# Tuning a minibinder against a DUF1990 family protein

The surface this binder covers, on a DUF1990 family protein from Agromyces agglutinans, has two main parts: a strand with an adjoining loop, and a helical patch rich in hydrophobic side chains. All structures and effects on binding described here are computed rather than measured.

Target sequence: MGARTAGDDRPAVGTRPGEPRWPATGAGYRRSEISATIGSGDALWERATTDLMRWRVKTRSGFRVTPDAVARPGARPVIVARALGCSIREPVEVTEVARTLGRVGFAYRTLPGHPVDGEEAFILHRAGDAVVLTVRSLTRPARSGLWRFAYPLLRVAQLEARRRYLRALR

Starting binder: PRLEIYQDLEGYSVDEMIDEFYDMLLIAKEYLEDNPDATAYIKVSDNLSFNLDKEIVEKYLEKFKKIKEELQ

Predicted complex (target, then binder):
Amino acid sequence: MGARTAGDDRPAVGTRPGEPRWPATGAGYRRSEISATIGSGDALWERATTDLMRWRVKTRSGFRVTPDAVARPGARPVIVARALGCSIREPVEVTEVARTLGRVGFAYRTLPGHPVDGEEAFILHRAGDAVVLTVRSLTRPARSGLWRFAYPLLRVAQLEARRRYLRALR
Amino acid sequence: PRLEIYQDLEGYSVDEMIDEFYDMLLIAKEYLEDNPDATAYIKVSDNLSFNLDKEIVEKYLEKFKKIKEELQ
Repeated sequence: MGARTAGDDRPAVGTRPGEPRWPATGAGYRRSEISATIGSGDALWERATTDLMRWRVKTRSGFRVTPDAVARPGARPVIVARALGCSIREPVEVTEVARTLGRVGFAYRTLPGHPVDGEEAFILHRAGDAVVLTVRSLTRPARSGLWRFAYPLLRVAQLEARRRYLRALR
Repeated sequence: PRLEIYQDLEGYSVDEMIDEFYDMLLIAKEYLEDNPDATAYIKVSDNLSFNLDKEIVEKYLEKFKKIKEELQ
């Protein structure tokens, strides 16, 4: 693969938040899909989808998202990760929002300066009365020397965050 | 009170970044020994910074000492 330039360097769309099935994709990336039932009922569904679209999976999992706004296509907030005294600014862009009956989600891709190259999606969907949160990711470490230096810290933070995501909207 | 270190590490090799950051941690350790209720702020890029108390500095020193030994 040739050298990539800032601003034009977009990963292939691969988390597909609007699609119930997620086939194998993203050669060269770490692929992860985790799911949990977070509860049931229409009241939870309305609250959880509102919270999802305002980044609460991240903000209740130890991240800050600036500005605090609804995830809309083209939005470019900064996610701030903090752990063990370390603060990392993670610029992202929302690429896709999915809204259908019983399925609400969005995907974002990483931008230059982010410690990870990839894409992540947060998806709420109904399975009967159940409300299910699914998190899809396609990730690899950014190749800059700075993030190679910081990579061991990033791995620890990533593992802790995934455990928290599944509880964030309950 | 707090110690502040601003040193842009963009462009350094990974080995140089490790050495420079370790030196910053040693400076922070000495300061926090003299000022135990203080913190040390270290910023190494626009996107990477640290705000460390004495306990966390010691943890980072232990980790990076191991990393430096493995690179030797």

The binder has 72 residues, so every higher residue number below belongs to the target. At the start, binder Asn47, Ser49 and Asn51 form backbone hydrogen bonds with target Arg89, Ser87 and Gly85. The binder's first helix lies against the helical patch around Phe149, while its second helix reaches Leu84, Phe149 and Leu153. Each variant is built from and compared with the baseline, the best design so far.

1. What happens with threonine in place of Ile18, lysine in place of Asp46 and leucine in place of Lys63? The result is a predicted gain, and this becomes the baseline. Thr18 only grazes target Phe149, where isoleucine rests firmly, Lys46 stays marginal to Arg89, and Leu63 just reaches Leu153. Elsewhere, binder Ser45 settles against Leu146 and Asn47 hydrogen bonds to the Gly113 backbone. These additions may help, but no single mutation can be credited.

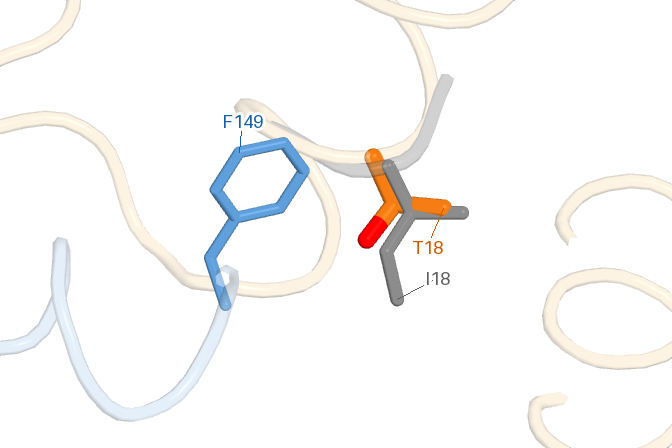
Threonine in place of Ile18 beside target Phe149, with the old side chain gray, the new one orange and the target blue. Only one of the repeated predictions is pictured each time, with dashes for its possible hydrogen bonds; only those that persist from model to model count as bonds in the text.

2. How does the binder fare with proline in place of Lys46 and threonine in place of Ile56? The pair is predicted to be harmless but no improvement, so the baseline stays. Loop position 46 still only brushes target Arg89. Thr56 loosens its hold on Leu84 and binder Glu10 leaves Leu146, while Tyr60 moves against Leu84, perhaps compensating.

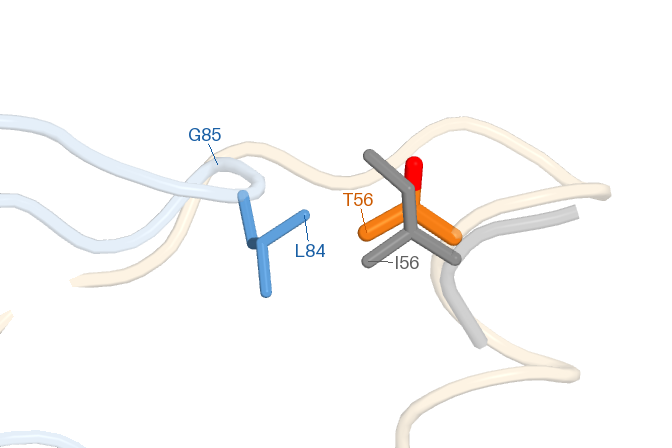
Threonine in place of Ile56, with target Leu84 and Gly85.

3. What about glutamate in place of Lys46 and glycine in place of Asn51? The modelled interaction is essentially unchanged, and neither is kept. Glu46 forms a salt bridge with target Arg89, while binder Leu52 loses touch with Gly85. Gly51 retains its hydrogen bond to Gly85, since a bond between backbones needs no side chain.

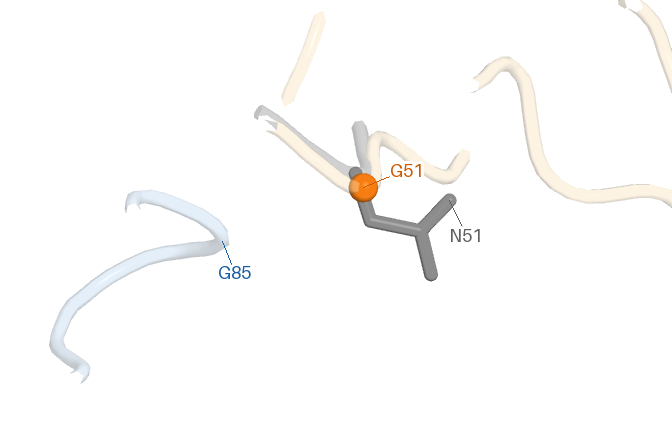
Glycine in place of Asn51, next to target Gly85.

4. What follows from tyrosine in place of Met17, leucine in place of Phe21 and tryptophan in place of Phe50? The modelled interaction gets weaker, and the baseline stands. Tyr17 keeps methionine's partners, target Gly145, Leu146 and Phe149, and adds hydrogen bonds to their backbone. However, Leu21 falls short of Phe149, and Trp50 keeps Cys86 but loses Leu153. The lost hydrophobic packing may outweigh the new bonds.

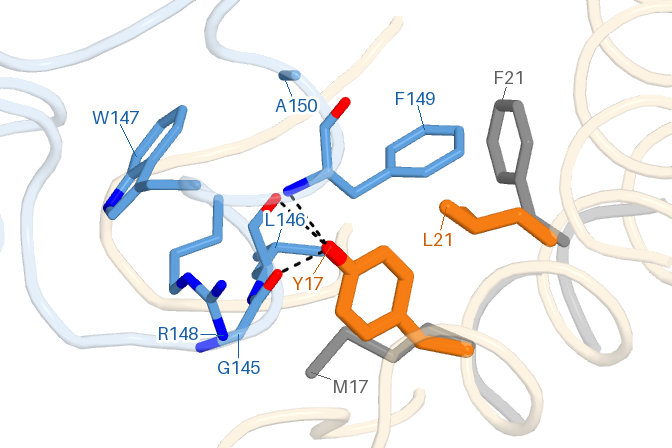
Tyrosine in place of Met17 and leucine in place of Phe21, with target Gly145 through Ala150.

5. How do isoleucine in place of Val14, phenylalanine in place of Met17 and glutamate in place of Tyr60 perform? They bring a large predicted loss and are dropped. The binder cannot be placed reliably, so only the old contacts offer clues. Val14 and Met17 sit against target Gly145 and Phe149, where extra bulk may not fit, and glutamate is a poor substitute for a tyrosine that bonds to the Leu84 backbone and covers Leu153.

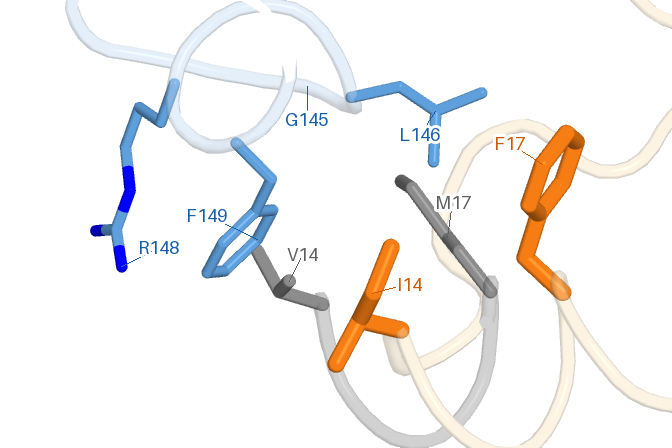
Isoleucine in place of Val14 and phenylalanine in place of Met17, with target Gly145, Leu146, Arg148 and Phe149.

6. What comes of leucine in place of Phe21, isoleucine in place of Leu48 and proline in place of Ser49? The combination is computed to be about neutral, and the baseline stays. Yet the binder sits differently, and none of the three positions keeps a steady contact. Proline lacks the backbone hydrogen used in strand pairing, which may disrupt the link to target Ser87. The tie therefore says little about what the original arrangement tolerates.

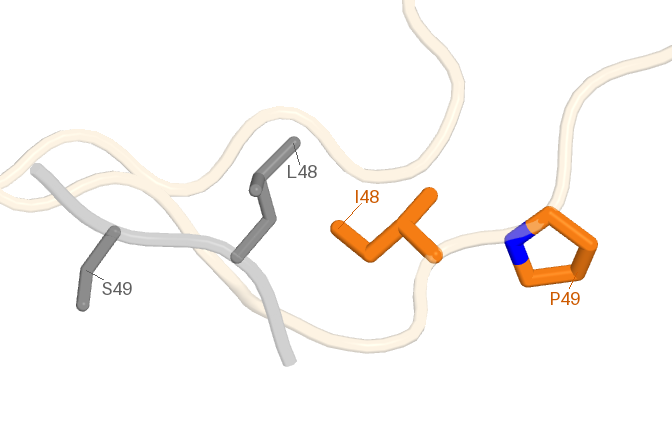
Isoleucine in place of Leu48 and proline in place of Ser49, with the old binder overlaid on the new pose.

7. What is the effect of lysine in place of Gln7, valine in place of Thr18 and aspartate in place of Lys46? The modelled interaction gets stronger, giving a new baseline. Valine has a methyl group where threonine has a hydroxyl, and it restores firm packing against target Phe149. That is a plausible contributor, though not isolated here. Position 7 stays off the interface, and position 46 still only skims Arg89.

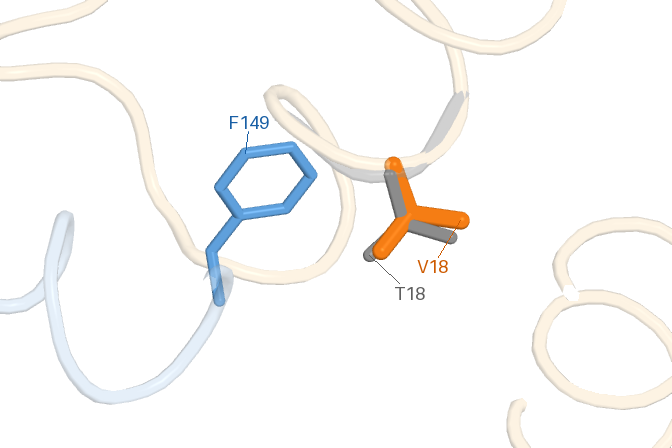
Valine in place of Thr18, beside target Phe149.

8. What if the binder carries tryptophan in place of Phe21, serine in place of Tyr60 and proline in place of Leu63? This is predicted to be very harmful and is discarded. No dependable structure of the complex emerges. Serine is probably too short to span target Leu84 and Leu153 as Tyr60 does, proline may distort the second helix, and tryptophan adds bulk beside Phe149.

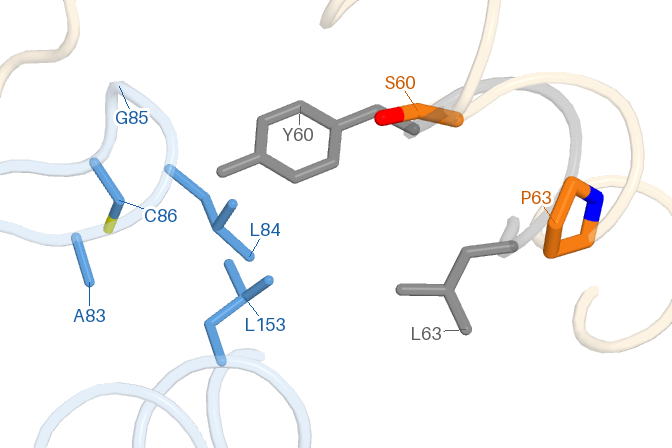
Serine in place of Tyr60 and proline in place of Leu63, overlaid on the earlier pose near target Leu84 and Leu153.

9. Where do lysine in place of Tyr6, aspartate in place of Lys7 and isoleucine in place of Val18 lead? They lead to a predicted loss, so the baseline holds. Isoleucine meets target Phe149 just as valine does, and positions 6 and 7, on the first strand, have no lasting target contact before or after. The contacts do not explain this result.

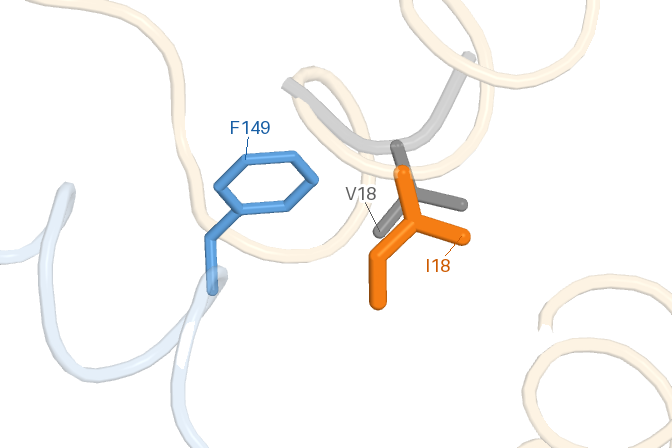
Isoleucine in place of Val18, beside target Phe149.

10. How does the design respond to asparagine in place of Met17, leucine in place of Phe21 and histidine in place of Leu52? The set is computed to be highly unfavorable and is not kept. Its position on the target is uncertain. In the baseline, Met17 and Phe21 both cover target Phe149 and Leu52 rests on Gly85, so smaller or more polar replacements probably remove useful nonpolar surface.

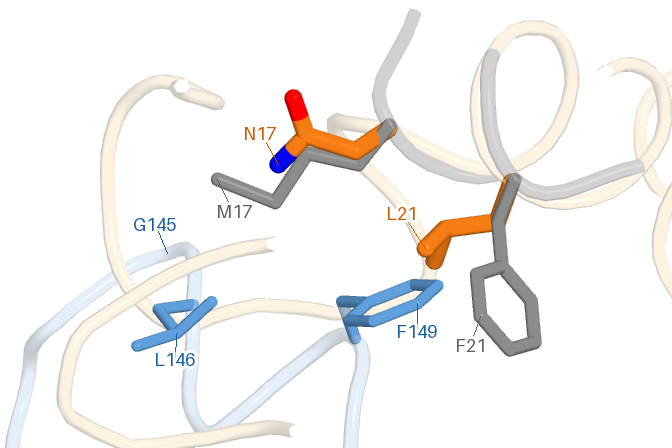
Asparagine in place of Met17 and leucine in place of Phe21, overlaid on the earlier pose with target Gly145, Leu146 and Phe149.

11. What do lysine in place of Leu48, tyrosine in place of Phe50 and glycine in place of Leu63 do? The modelled interaction gets much weaker, and the baseline remains. No trustworthy placement is found. Leu48 normally nestles among target Leu146, Trp147 and Phe149, where burying a charge is likely costly. A new hydroxyl near Cys86 and Leu153, or a flexible glycine in the second helix, could also contribute.

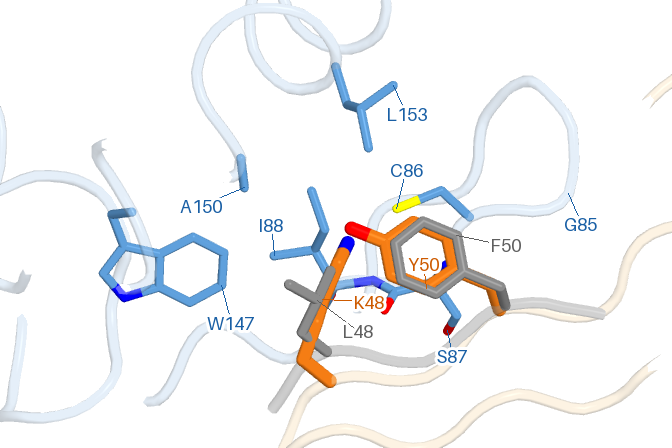
Lysine in place of Leu48 and tyrosine in place of Phe50, overlaid on the earlier pose near target Cys86, Trp147 and Leu153.

12. What happens with serine in place of Val18 and aspartate in place of Tyr60? A large predicted loss rules the pair out. Ser18 hardly reaches target Phe149, and Asp60 gives up both the hydrogen bond to the Leu84 backbone and the packing against Leu153. Binder Ile56 and Leu63 pick up contacts nearby, apparently too little to offset two short, polar side chains facing hydrophobic partners.

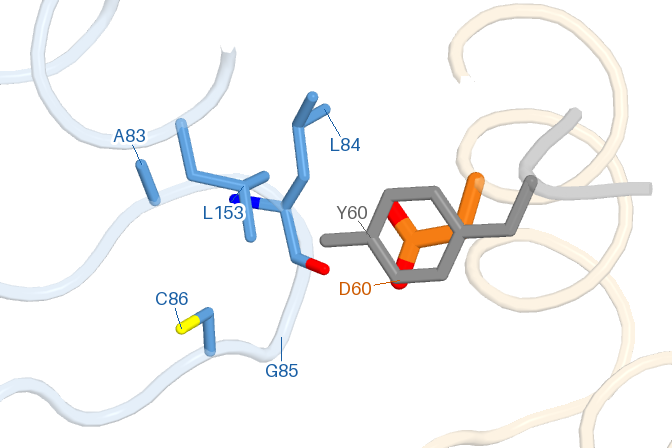
Aspartate in place of Tyr60, with target Ala83 through Cys86 and Leu153.

13. How about asparagine in place of Asp46, aspartate in place of Leu48 and lysine in place of Ile56? This variant is predicted to be severely harmful and is set aside. It has no well-defined position on the target. Charges replace both the leucine in the helical patch and the isoleucine against target Leu84, a likelier cause than the mild mutation at peripheral position 46.

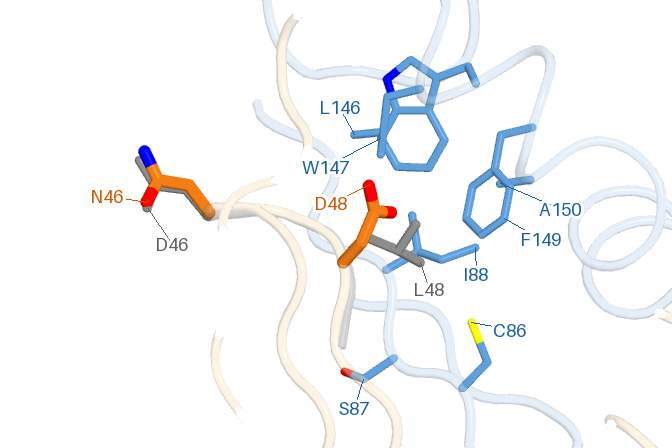
Aspartate in place of Leu48 and asparagine in place of Asp46, overlaid on the earlier pose near target Leu146, Trp147 and Phe149.

14. What results from tryptophan in place of Val14, leucine in place of Ser45 and threonine in place of Phe50? They are computed to be strongly unfavorable, leaving the baseline unchanged. The complex is too uncertain to read new contacts from. Tryptophan may crowd target Gly145 and Arg148, and threonine probably cannot cover Cys86 and Leu153 as phenylalanine does. The part played by Leu45, near Leu146, is unclear.

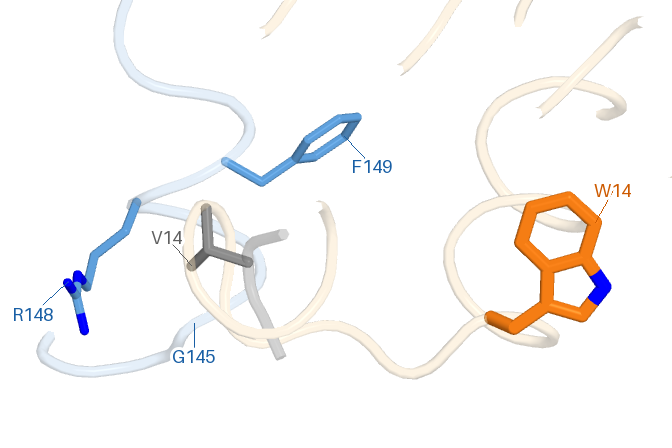
Tryptophan in place of Val14, overlaid on the earlier pose with target Gly145, Arg148 and Phe149.

15. What do glutamate in place of Ile27 and lysine in place of Leu63 bring? They are predicted to be helpful, and both enter the baseline. Position 27, on the first helix, has no steady target contact either way, and position 63 trades a faint touch on target Leu153 for one on Pro152. Charged residues may suit these positions on the binder, but the contacts leave the gain unexplained.

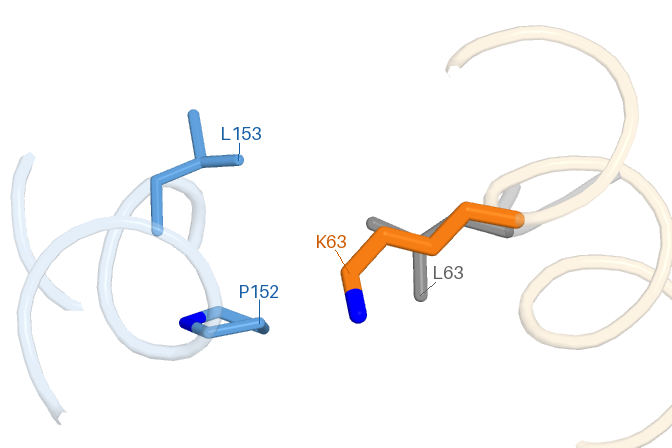
Lysine in place of Leu63, with target Pro152 and Leu153.

16. How do leucine in place of Val14 and glycine in place of Asp46 turn out? The predicted loss is large, and neither is carried forward. The binder shifts to another arrangement, in which Leu14 has none of valine's contacts with target Gly145, Arg148 and Phe149, and Gly46 no longer brushes Arg89. Position 14 may have little spare room, although a more flexible loop could also be responsible.

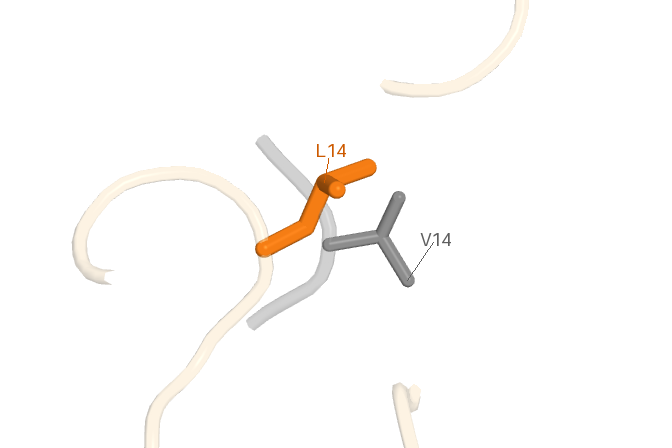
Leucine in place of Val14, with the old binder overlaid on the new pose.

17. What changes with tryptophan in place of Phe21, serine in place of Leu52 and leucine in place of Ile56? The modelled interaction gets far weaker, so the baseline stays. Trp21 keeps target Phe149 and adds Leu146, but Ser52 lets go of Gly85 and Leu56 only skims Leu84 and Gly85. Binder Val14, Ser45 and Asn47 also lose packing. A looser hold on the target loop and a disturbed helical patch may both matter.

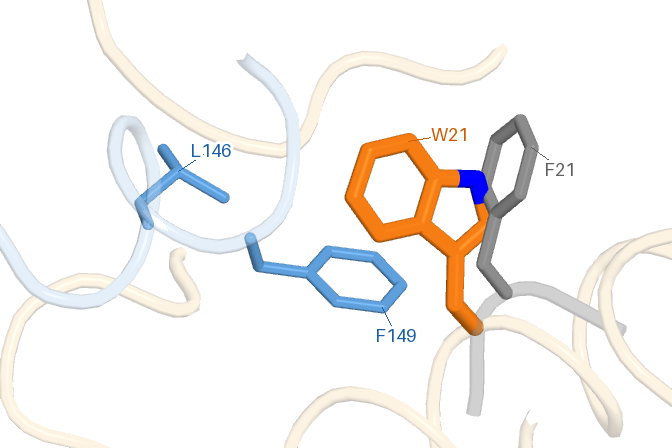
Tryptophan in place of Phe21, with target Leu146 and Phe149.

18. What is the effect of glutamate in place of Ser45, methionine in place of Leu52 and histidine in place of Phe64? The combination is computed to be very unfavorable and is dropped. Glu45 still lies against target Leu146, but Met52 loses Gly85 and His64 loses Phe149. Binder Val14 also parts from Gly145, and Phe50 from Leu153, suggesting a poorer fit across the interface.

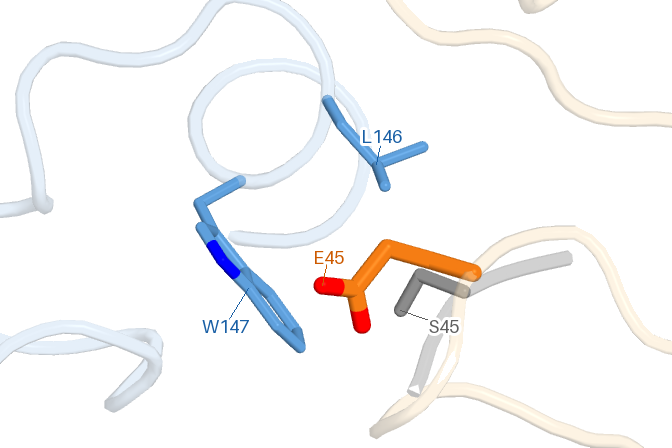
Glutamate in place of Ser45, with target Leu146 and Trp147.

The best design overall is variant 15, a large predicted gain over the start, with a confidently modelled interface. It carries lysine in place of Gln7, valine in place of Ile18 and glutamate in place of Ile27, while positions 46 and 63 are back to their starting residues.

Final binder: PRLEIYKDLEGYSVDEMVDEFYDMLLEAKEYLEDNPDATAYIKVSDNLSFNLDKEIVEKYLEKFKKIKEELQ

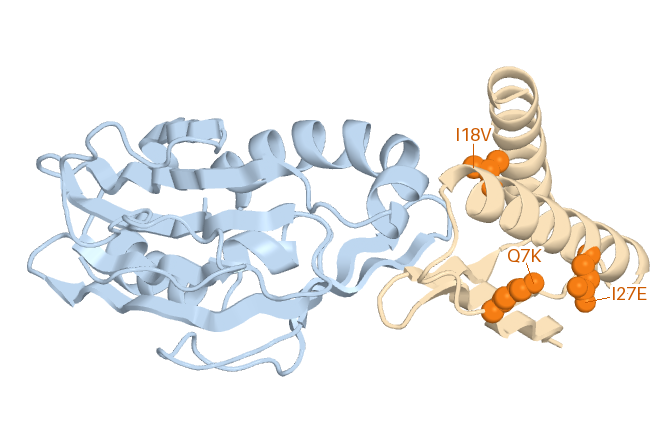
The final complex, with the target pale blue, the binder pale orange and side chains that differ from the start as orange spheres.

The predictions favor a binder that pairs its backbone with the target strand, through positions 47, 49 and 51, and covers the neighboring hydrophobic surface closely. Around target Phe149, that means compact valines at 14 and 18, methionine at 17, leucine at 48 and phenylalanines at 21 and 64. Along target Leu84 to Cys86, it means nonpolar Phe50, Leu52 and Ile56, together with Tyr60, which both hydrogen bonds to the Leu84 backbone and covers Leu153. Charge appears best placed away from this core, as at positions 7, 27, 46 and 63.

Because the mutations come in groups, each preference is an inference. With that caution, the predictions argue against larger side chains at 14, charge at 48, small or acidic residues at 60, and giving up hydrophobic packing to add a hydrogen bond.